Mutations in a minibinder against a bacterial polyketide cyclase

Target, a bacterial polyketide cyclase: MMWRSHYETTTDVPAETLYRVISDIENWSRWDDELEFVRMEGDVRPGARFVLKPKGGPNVSMSIESVLPPSRLVDIAYLPGAKLRTIHEFLPAGNQTTVRFTLEIWGILGFLWRKAVGEKQIAGAAAQIEALARYARSLD

Starting binder, 75 residues: DEEEEFLREVLRAFREFLEARRRGRRFYDDDDYDDITFDQLLAALEVAKRLFPGDPKARRELRRMEREVRRLLRQ

The two are predicted to dock like this:
Amino acid sequence: MMWRSHYETTTDVPAETLYRVISDIENWSRWDDELEFVRMEGDVRPGARFVLKPKGGPNVSMSIESVLPPSRLVDIAYLPGAKLRTIHEFLPAGNQTTVRFTLEIWGILGFLWRKAVGEKQIAGAAAQIEALARYARSLD
Amino acid sequence: DEEEEFLREVLRAFREFLEARRRGRRFYDDDDYDDITFDQLLAALEVAKRLFPGDPKARRELRRMEREVRRLLRQ
Repeated sequence: MMWRSHYETTTDVPAETLYRVISDIENWSRWDDELEFVRMEGDVRPGARFVLKPKGGPNVSMSIESVLPPSRLVDIAYLPGAKLRTIHEFLPAGNQTTVRFTLEIWGILGFLWRKAVGEKQIAGAAAQIEALARYARSLD
Repeated sequence: DEEEEFLREVLRAFREFLEARRRGRRFYDDDDYDDITFDQLLAALEVAKRLFPGDPKARRELRRMEREVRRLLRQ
């Protein structure tokens, strides 16, 4: 059974700038303080793989499911007994950008990863998006 | 109470997984779980222990499960 939840907010950072930061996967640890490192395997494209190490946690195998510059990037985390899809969206809305962060979890141990990861990530999404926006501004 | 119910659900899921691997059966629902290794199961048990930080009964049950997984891994 699939679990899905999301968080949505607005920012004055343009969608193109946010997408440039999110698609620079190897450097996610520069703004996401919960990550120790990310290692990207080749170019950012559907099917590409990367490894992500959260602070205090094990390495996580990842893949890119789809990209639609400058508005969308979807990745999959391969967890023991479950998969976690993260959908990053940056949608222009006048002079602002709507930022939406959607998580989907499925698999036989999905209920475990929902509690251990999913709910915590949603609860921290506002802070994560603020960190993303702050970092994106610093590159201007 | 709520925490104890969640612990029962966690232990049931791990028990069911171990039974499925022992039987090699294909008549389970298609929940896409059949690629989990014993090493991945051990990693999941470490995560599960962190969900019960002040519960020594829960930690004892999870450690018992971990020992069973390690025993099977050595076979």

The site was a largely hydrophobic patch on the target, comprising helical residues F111, L112, W113, K115 and A116, loop residues P80, G81, I108 and L109, and strand residue W106. The binder began with F6, V10 and A13 of helix 1 against target F111, and loop residues Y33 and I36 against target I108 and P80. Its helix 2 supplied Q40, V47, R50 and L51.

All structures and binding outcomes here were computed, and none was measured. Each round mutated the parent, meaning the best design so far, and was compared with it.

Round 1. The R21Q+A48T variant was predicted to lose affinity. Binder R21, in helix 1, had made no steady contact, while A48, in helix 2, had grazed target L112. The variant could not be placed confidently on the target. A larger, more polar threonine may fit poorly beside L112, but the two mutations were not tested separately. The parent stayed.

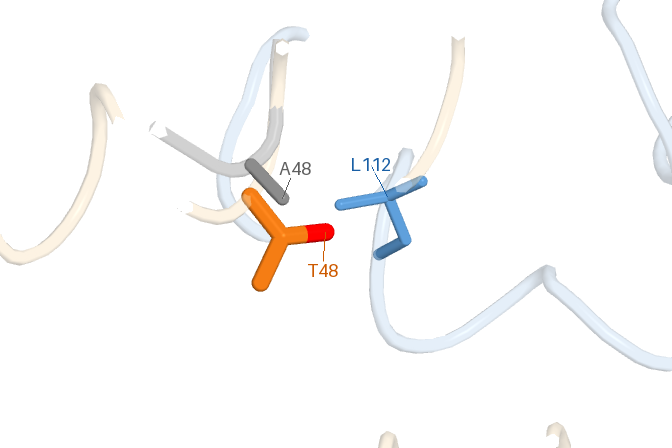
A48T beside target L112, with the old side chain gray, the new one orange and target residues blue. In every panel, a dashed line is a polar contact in that particular model; only those that persist from model to model count as bonds in the text.

Round 2. The sequence containing V10A bound more loosely in the model. Binder V10, in helix 1, had rested against target F111, and with alanine no reliable pose emerged. Removing two methyl groups probably left too little hydrophobic surface to meet the ring. Valine was retained.

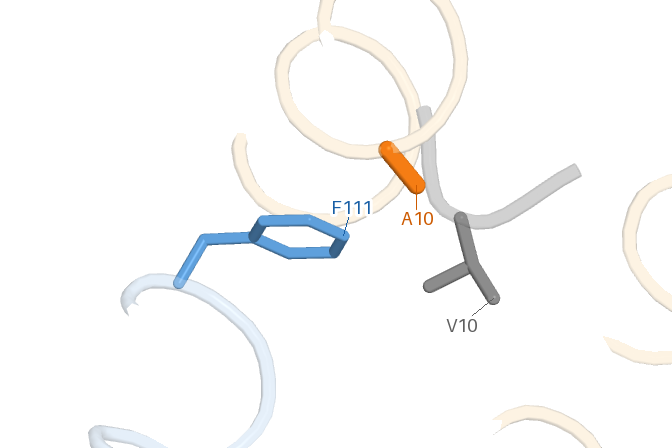
V10A beside target F111.

Round 3. When A13T+A44V was introduced, the modelled complex was much tighter. In helix 2, binder A44 had only brushed target P80, L109 and L112, whereas valine packed against all three. In helix 1, A13 had packed against target F111, while threonine touched L109 and F111 lightly. Binder F6 also gained target L112, and Y33 gained target K83. Better filling of the hydrophobic space at 44 is a plausible explanation, although neither mutation was isolated. Both were carried forward.

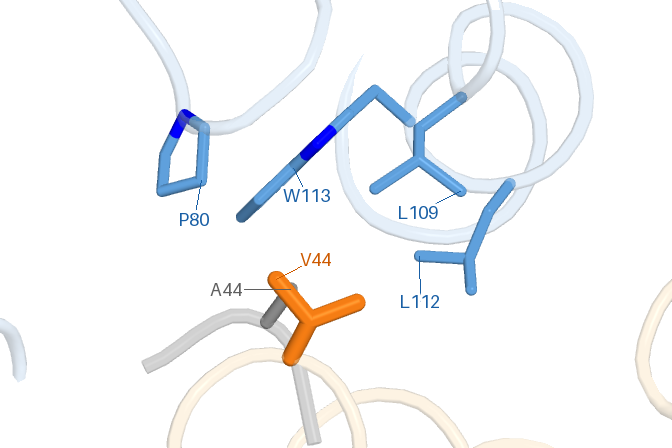
A44V among target P80, L109, L112 and W113.

Round 4. After V10S, the predicted affinity was much lower. The binder again gave up the valine that met target F111, and its position became uncertain. Together with alanine, this suggested that position 10 needs nonpolar bulk, with a hydroxyl probably an added liability against the ring. V10 remained.

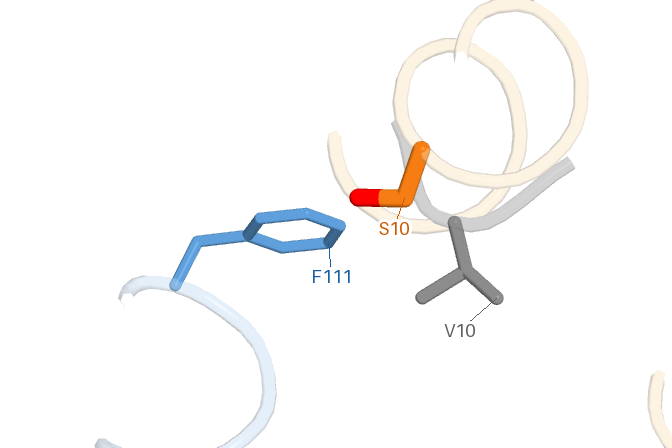
V10S beside target F111, with the variant laid onto the earlier design's pose.

Round 5. F6Q+I36K was expected to impair binding severely. Binder F6, in helix 1, had lain against target F111, L112 and K115, and loop residue I36 against target P80, G81 and L109. No dependable complex was obtained. Both mutations put polar groups where hydrophobic side chains had packed, so either could have been responsible. Neither was kept.

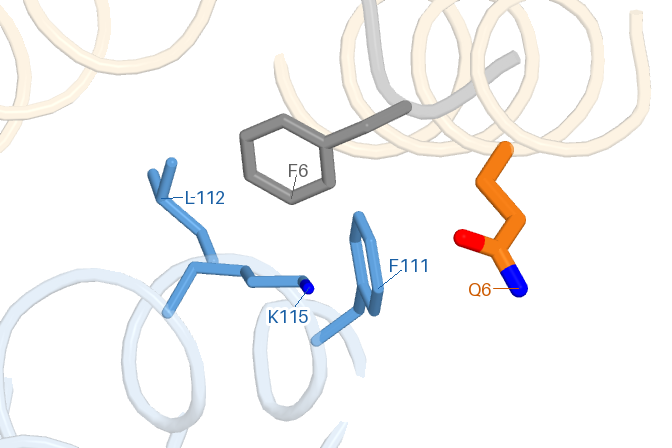
F6Q near target F111, L112 and K115.

Round 6. F6A+D32S seemed to hurt predicted binding badly. Alanine removed the binder ring that had covered target F111, L112 and K115. Binder loop residue D32 had packed against target K83 and formed a backbone hydrogen bond with it, and serine removed a negative charge near that lysine. The variant had no trustworthy pose and was dropped. Both large setbacks involving F6 pointed to its ring, but each included a second mutation.

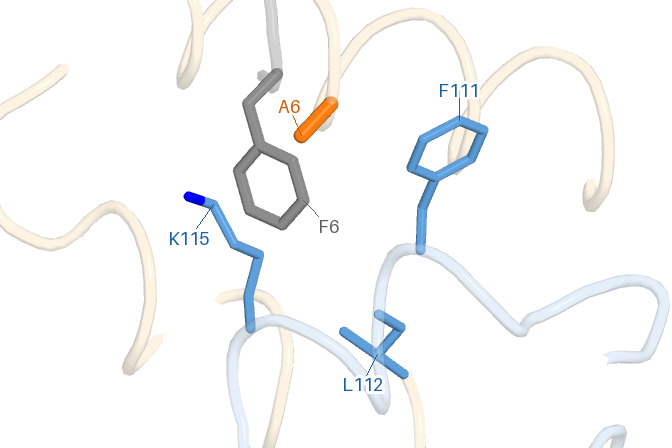
F6A near target F111, L112 and K115.

Round 7. The D34A variant was predicted to keep about the parent's affinity. Neither side chain at this binder loop position held a steady contact, which may explain the tolerance. Elsewhere, binder F17 lost target L109, Y33 lost target K83 and I36 lost target P80, without evident cost. The parent was unchanged.

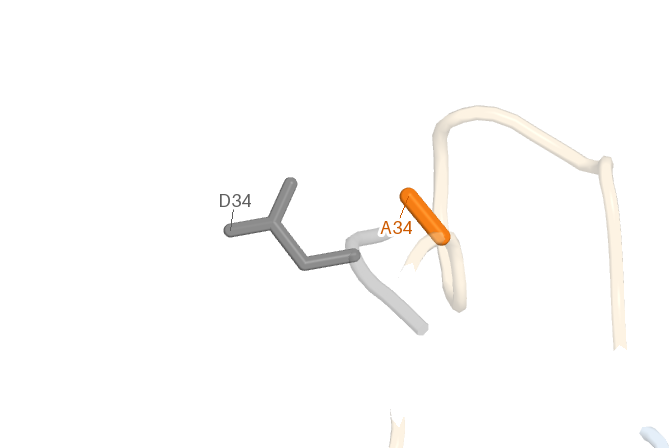
D34A, with no target residue close enough to draw.

Round 8. The sequence containing E9R bound more tightly in the model. Both glutamate and arginine at this helix 1 position packed against target F111, and the only other change was that binder F17 lost target L109. Arginine can lay its long chain and positive guanidinium group against an aromatic ring, which might suit F111 better than a carboxylate, though the contacts did not establish this. E9R joined the parent.

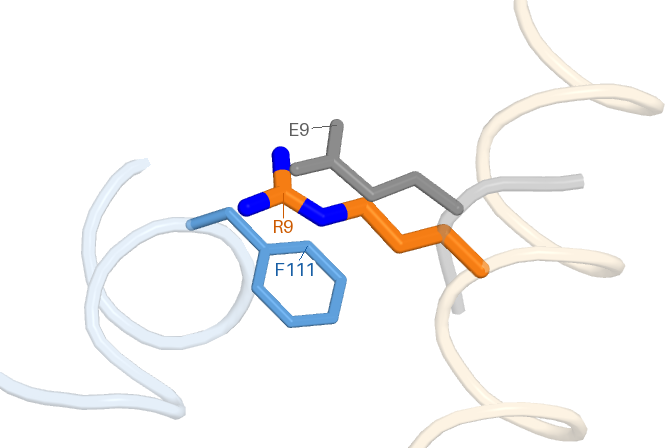
E9R beside target F111.

Round 9. When R50Y was introduced, the computed complex was weaker. Binder R50, in helix 2, had formed a hydrogen bond with the backbone of target G56. Tyrosine lost that bond and only skimmed target K120. Its rigid ring probably could not deliver a donor to the place the flexible arginine had reached. R50 was retained.

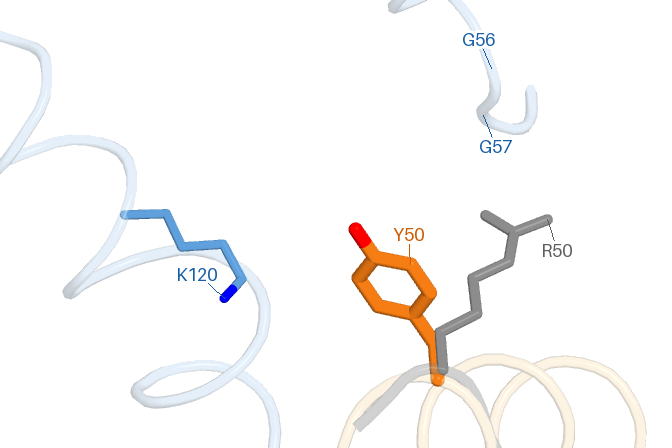
R50Y near target G56, G57 and K120.

Round 10. After D30M+V44Y, the predicted affinity was far lower. Binder loop residue D30 had no steady contact, whereas V44 had nestled among target P80, L109 and L112. The model could not settle on a pose for the variant. Tyrosine was probably too large for the space that valine filled, although a contribution from D30M could not be excluded. Both were discarded.

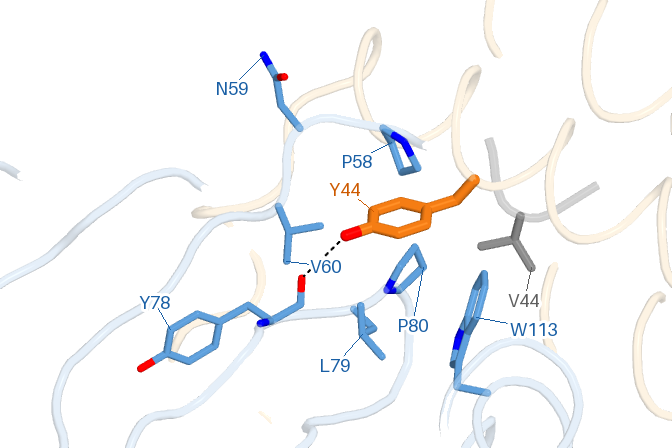
V44Y with target P58, N59, V60, Y78, L79, P80 and W113.

Round 11. R50F was expected to impair binding. Phenylalanine gave up the hydrogen bond from binder R50 to target G56 and found no lasting contact in exchange. Both aromatic replacements had thus lost the same bond, suggesting that this position was better served by a long polar side chain. The parent stayed.

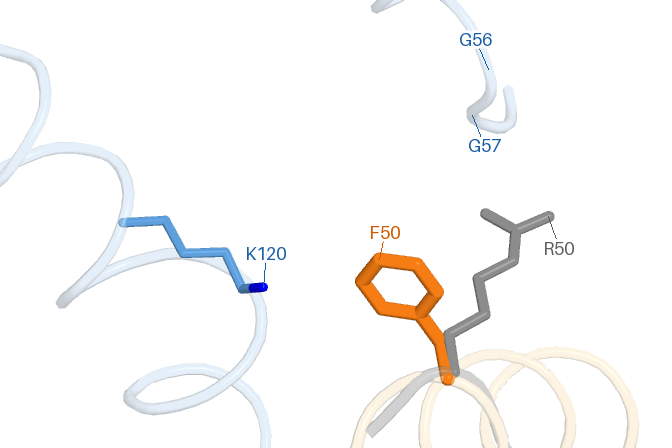
R50F near target G56, G57 and K120.

Round 12. Y28W seemed not to matter for predicted binding. Binder loop residue Y28 had packed against target I108, while tryptophan made no steady contact. That contact therefore appeared dispensable, at least with another aromatic residue in place. Y28 was kept.

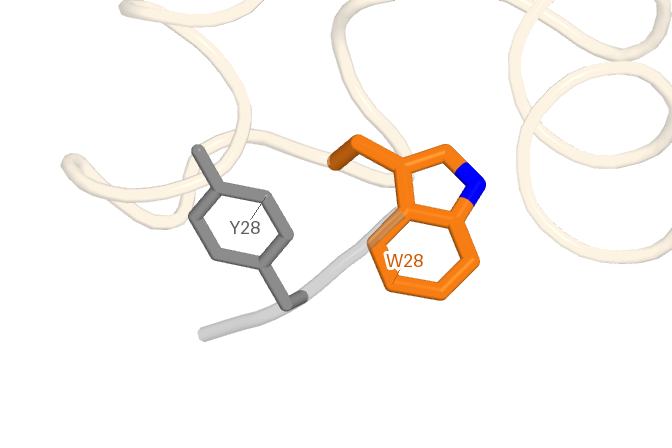
Y28W, with the old binder laid onto the new pose and no target residue close enough to draw.

Round 13. The L73K variant was predicted to gain affinity. This position lay in binder helix 3, and neither residue made steady contact with the target. The only contact change was that binder I36 lost target L109, which did not explain the gain. Lysine may have suited the binder's own surface better. L73K was carried forward.

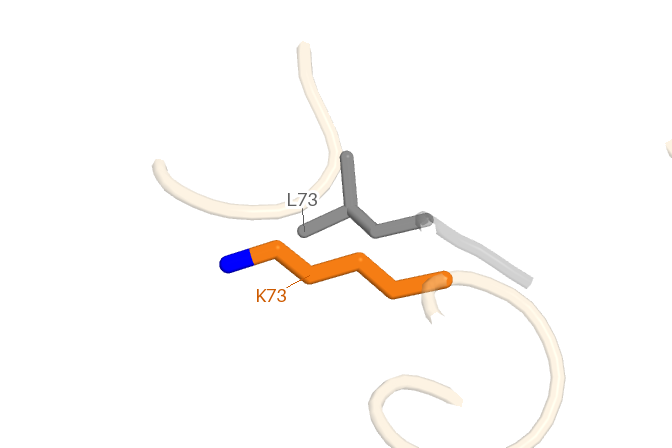
L73K, with no target residue close enough to draw.

Round 14. The sequence containing I36S bound far more loosely in the model. In the parent, binder loop residue I36 had rested on target G81, and with serine the pose became unreliable. Glycine leaves the backbone accessible to a bulky nonpolar neighbour, and both serine here and lysine earlier may have failed to provide that cover. This single mutation showed that I36 mattered in the predictions, and isoleucine stayed.

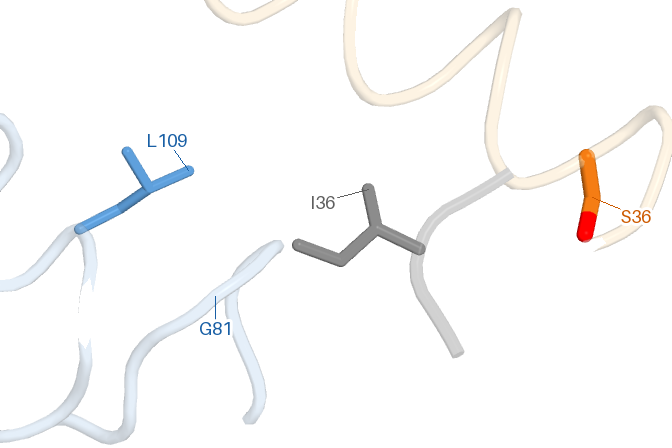
I36S near target G81 and L109, with the variant laid onto the earlier design's pose.

Round 15. When Y28L+Q40R was introduced, the modelled complex was much weaker. Binder Y28 had touched target I108, and Q40, in helix 2, had packed against target P80. No convincing arrangement was found for the variant. The earlier tolerance of Y28W cast suspicion on a long, charged arginine beside P80, but leucine might also have disturbed the binder's loop. Neither mutation was adopted.

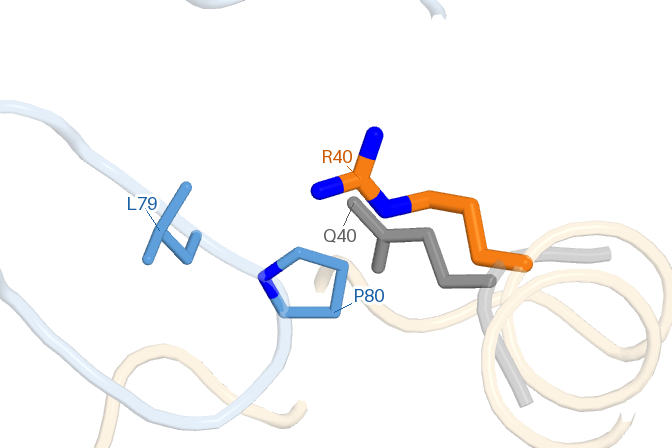
Q40R near target L79 and P80.

Round 16. After L51K, the computed affinity was much lower. Binder L51, in helix 2, had packed against target K115 and A116, and the lysine variant lacked a well-defined pose. Leucine can meet both the methyl of A116 and the hydrocarbon stem of K115, whereas lysine probably brought like charges together and spoiled that packing. L51 remained.

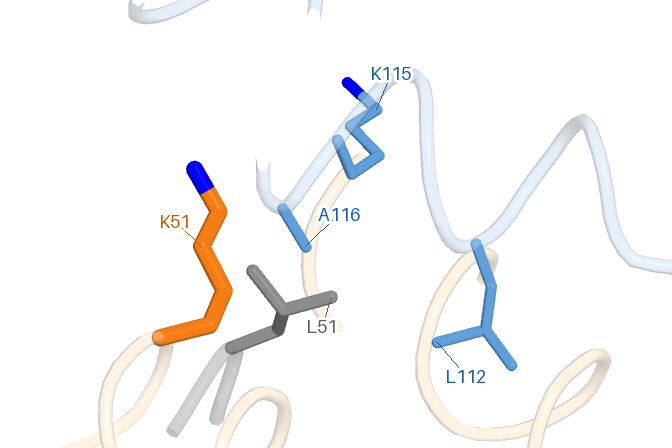
L51K near target L112, K115 and A116.

Round 17. R9Y was expected to impair binding severely. Binder R9 had lain against target F111, and with tyrosine the binder could not be positioned with confidence. Since glutamate and arginine had both been accommodated, the position may need a flexible, charged side chain more than a second ring beside F111. Arginine was retained.

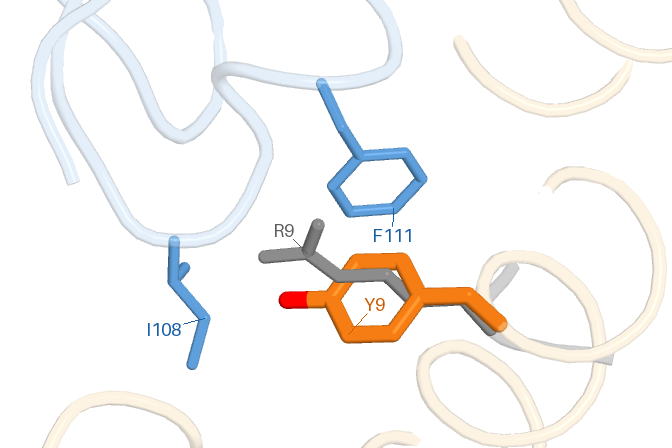
R9Y near target I108 and F111.

Round 18. F17I seemed to help predicted binding. Both side chains at this helix 1 position packed against target I108 and L109, and binder T13 now packed against target F111 as well. The smaller isoleucine may have let the helix sit closer while preserving hydrophobic contact. F17I entered the parent.

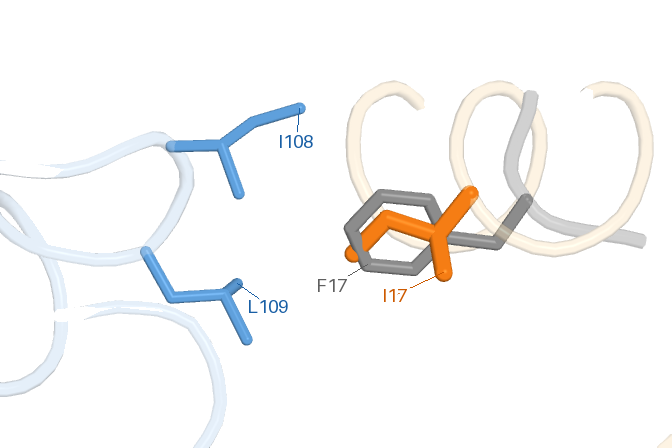
F17I beside target I108 and L109.

Round 19. The L45I variant was predicted to keep roughly the parent's affinity. Neither residue at this helix 2 position steadily contacted the target. Binder F14 gained target L109 and L112 while F6 lost L112, so the packing apparently shifted without net benefit. L45 stayed.

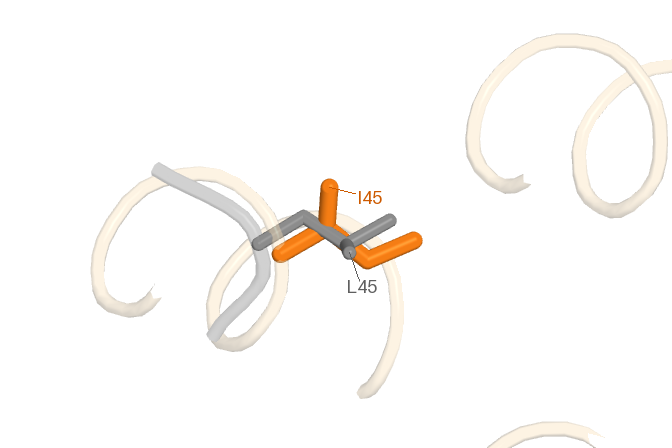
L45I, with no target residue close enough to draw.

The best design was the round 18 variant, carrying E9R+A13T+F17I+A44V+L73K. It had a confidently modelled interface and was predicted to bind far better than the start.

Final binder: DEEEEFLRRVLRTFREILEARRRGRRFYDDDDYDDITFDQLLAVLEVAKRLFPGDPKARRELRRMEREVRRLKRQ

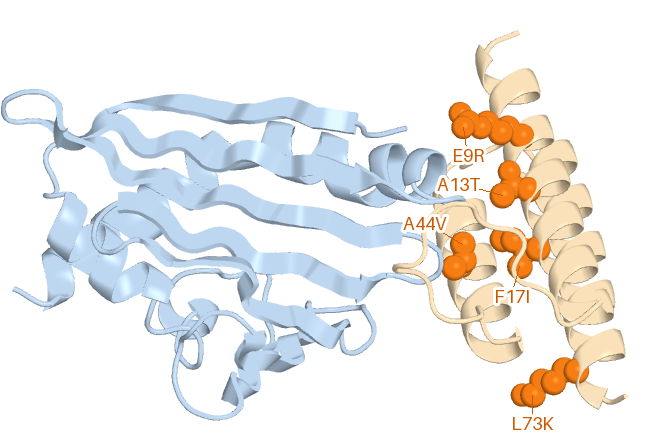
The final complex, with the target pale blue, the binder pale orange and side chains that differ from the start shown as orange spheres.

The predictions favored close, mostly nonpolar packing around target I108, L109, F111 and L112. On binder helix 1, that meant valine at 10, flexible arginine at 9, isoleucine at 17 and probably an aromatic ring at 6. On helix 2, they favored leucine at 51 against target K115 and A116, and a compact hydrophobic residue at 44 among target P80, L109 and L112, although V44 was only assessed together with T13.

Binder I36 over target G81 appeared to need its hydrophobic bulk, and Q40 beside target P80 was best left alone on the limited evidence. Binder Y33 on target I108 and V47 on target W113 completed the interface but were never varied. Arginine was preferred at 50, even though its hydrogen bond was not among the final contacts, and lysine at 73 for reasons the interface did not reveal.

The predictions argued against small or polar residues at 10, serine at 36, lysine at 51 and the aromatic replacements tried at 9 and 50. With less certainty, they also disfavored removing the ring at 6, or placing arginine at 40 or tyrosine at 44.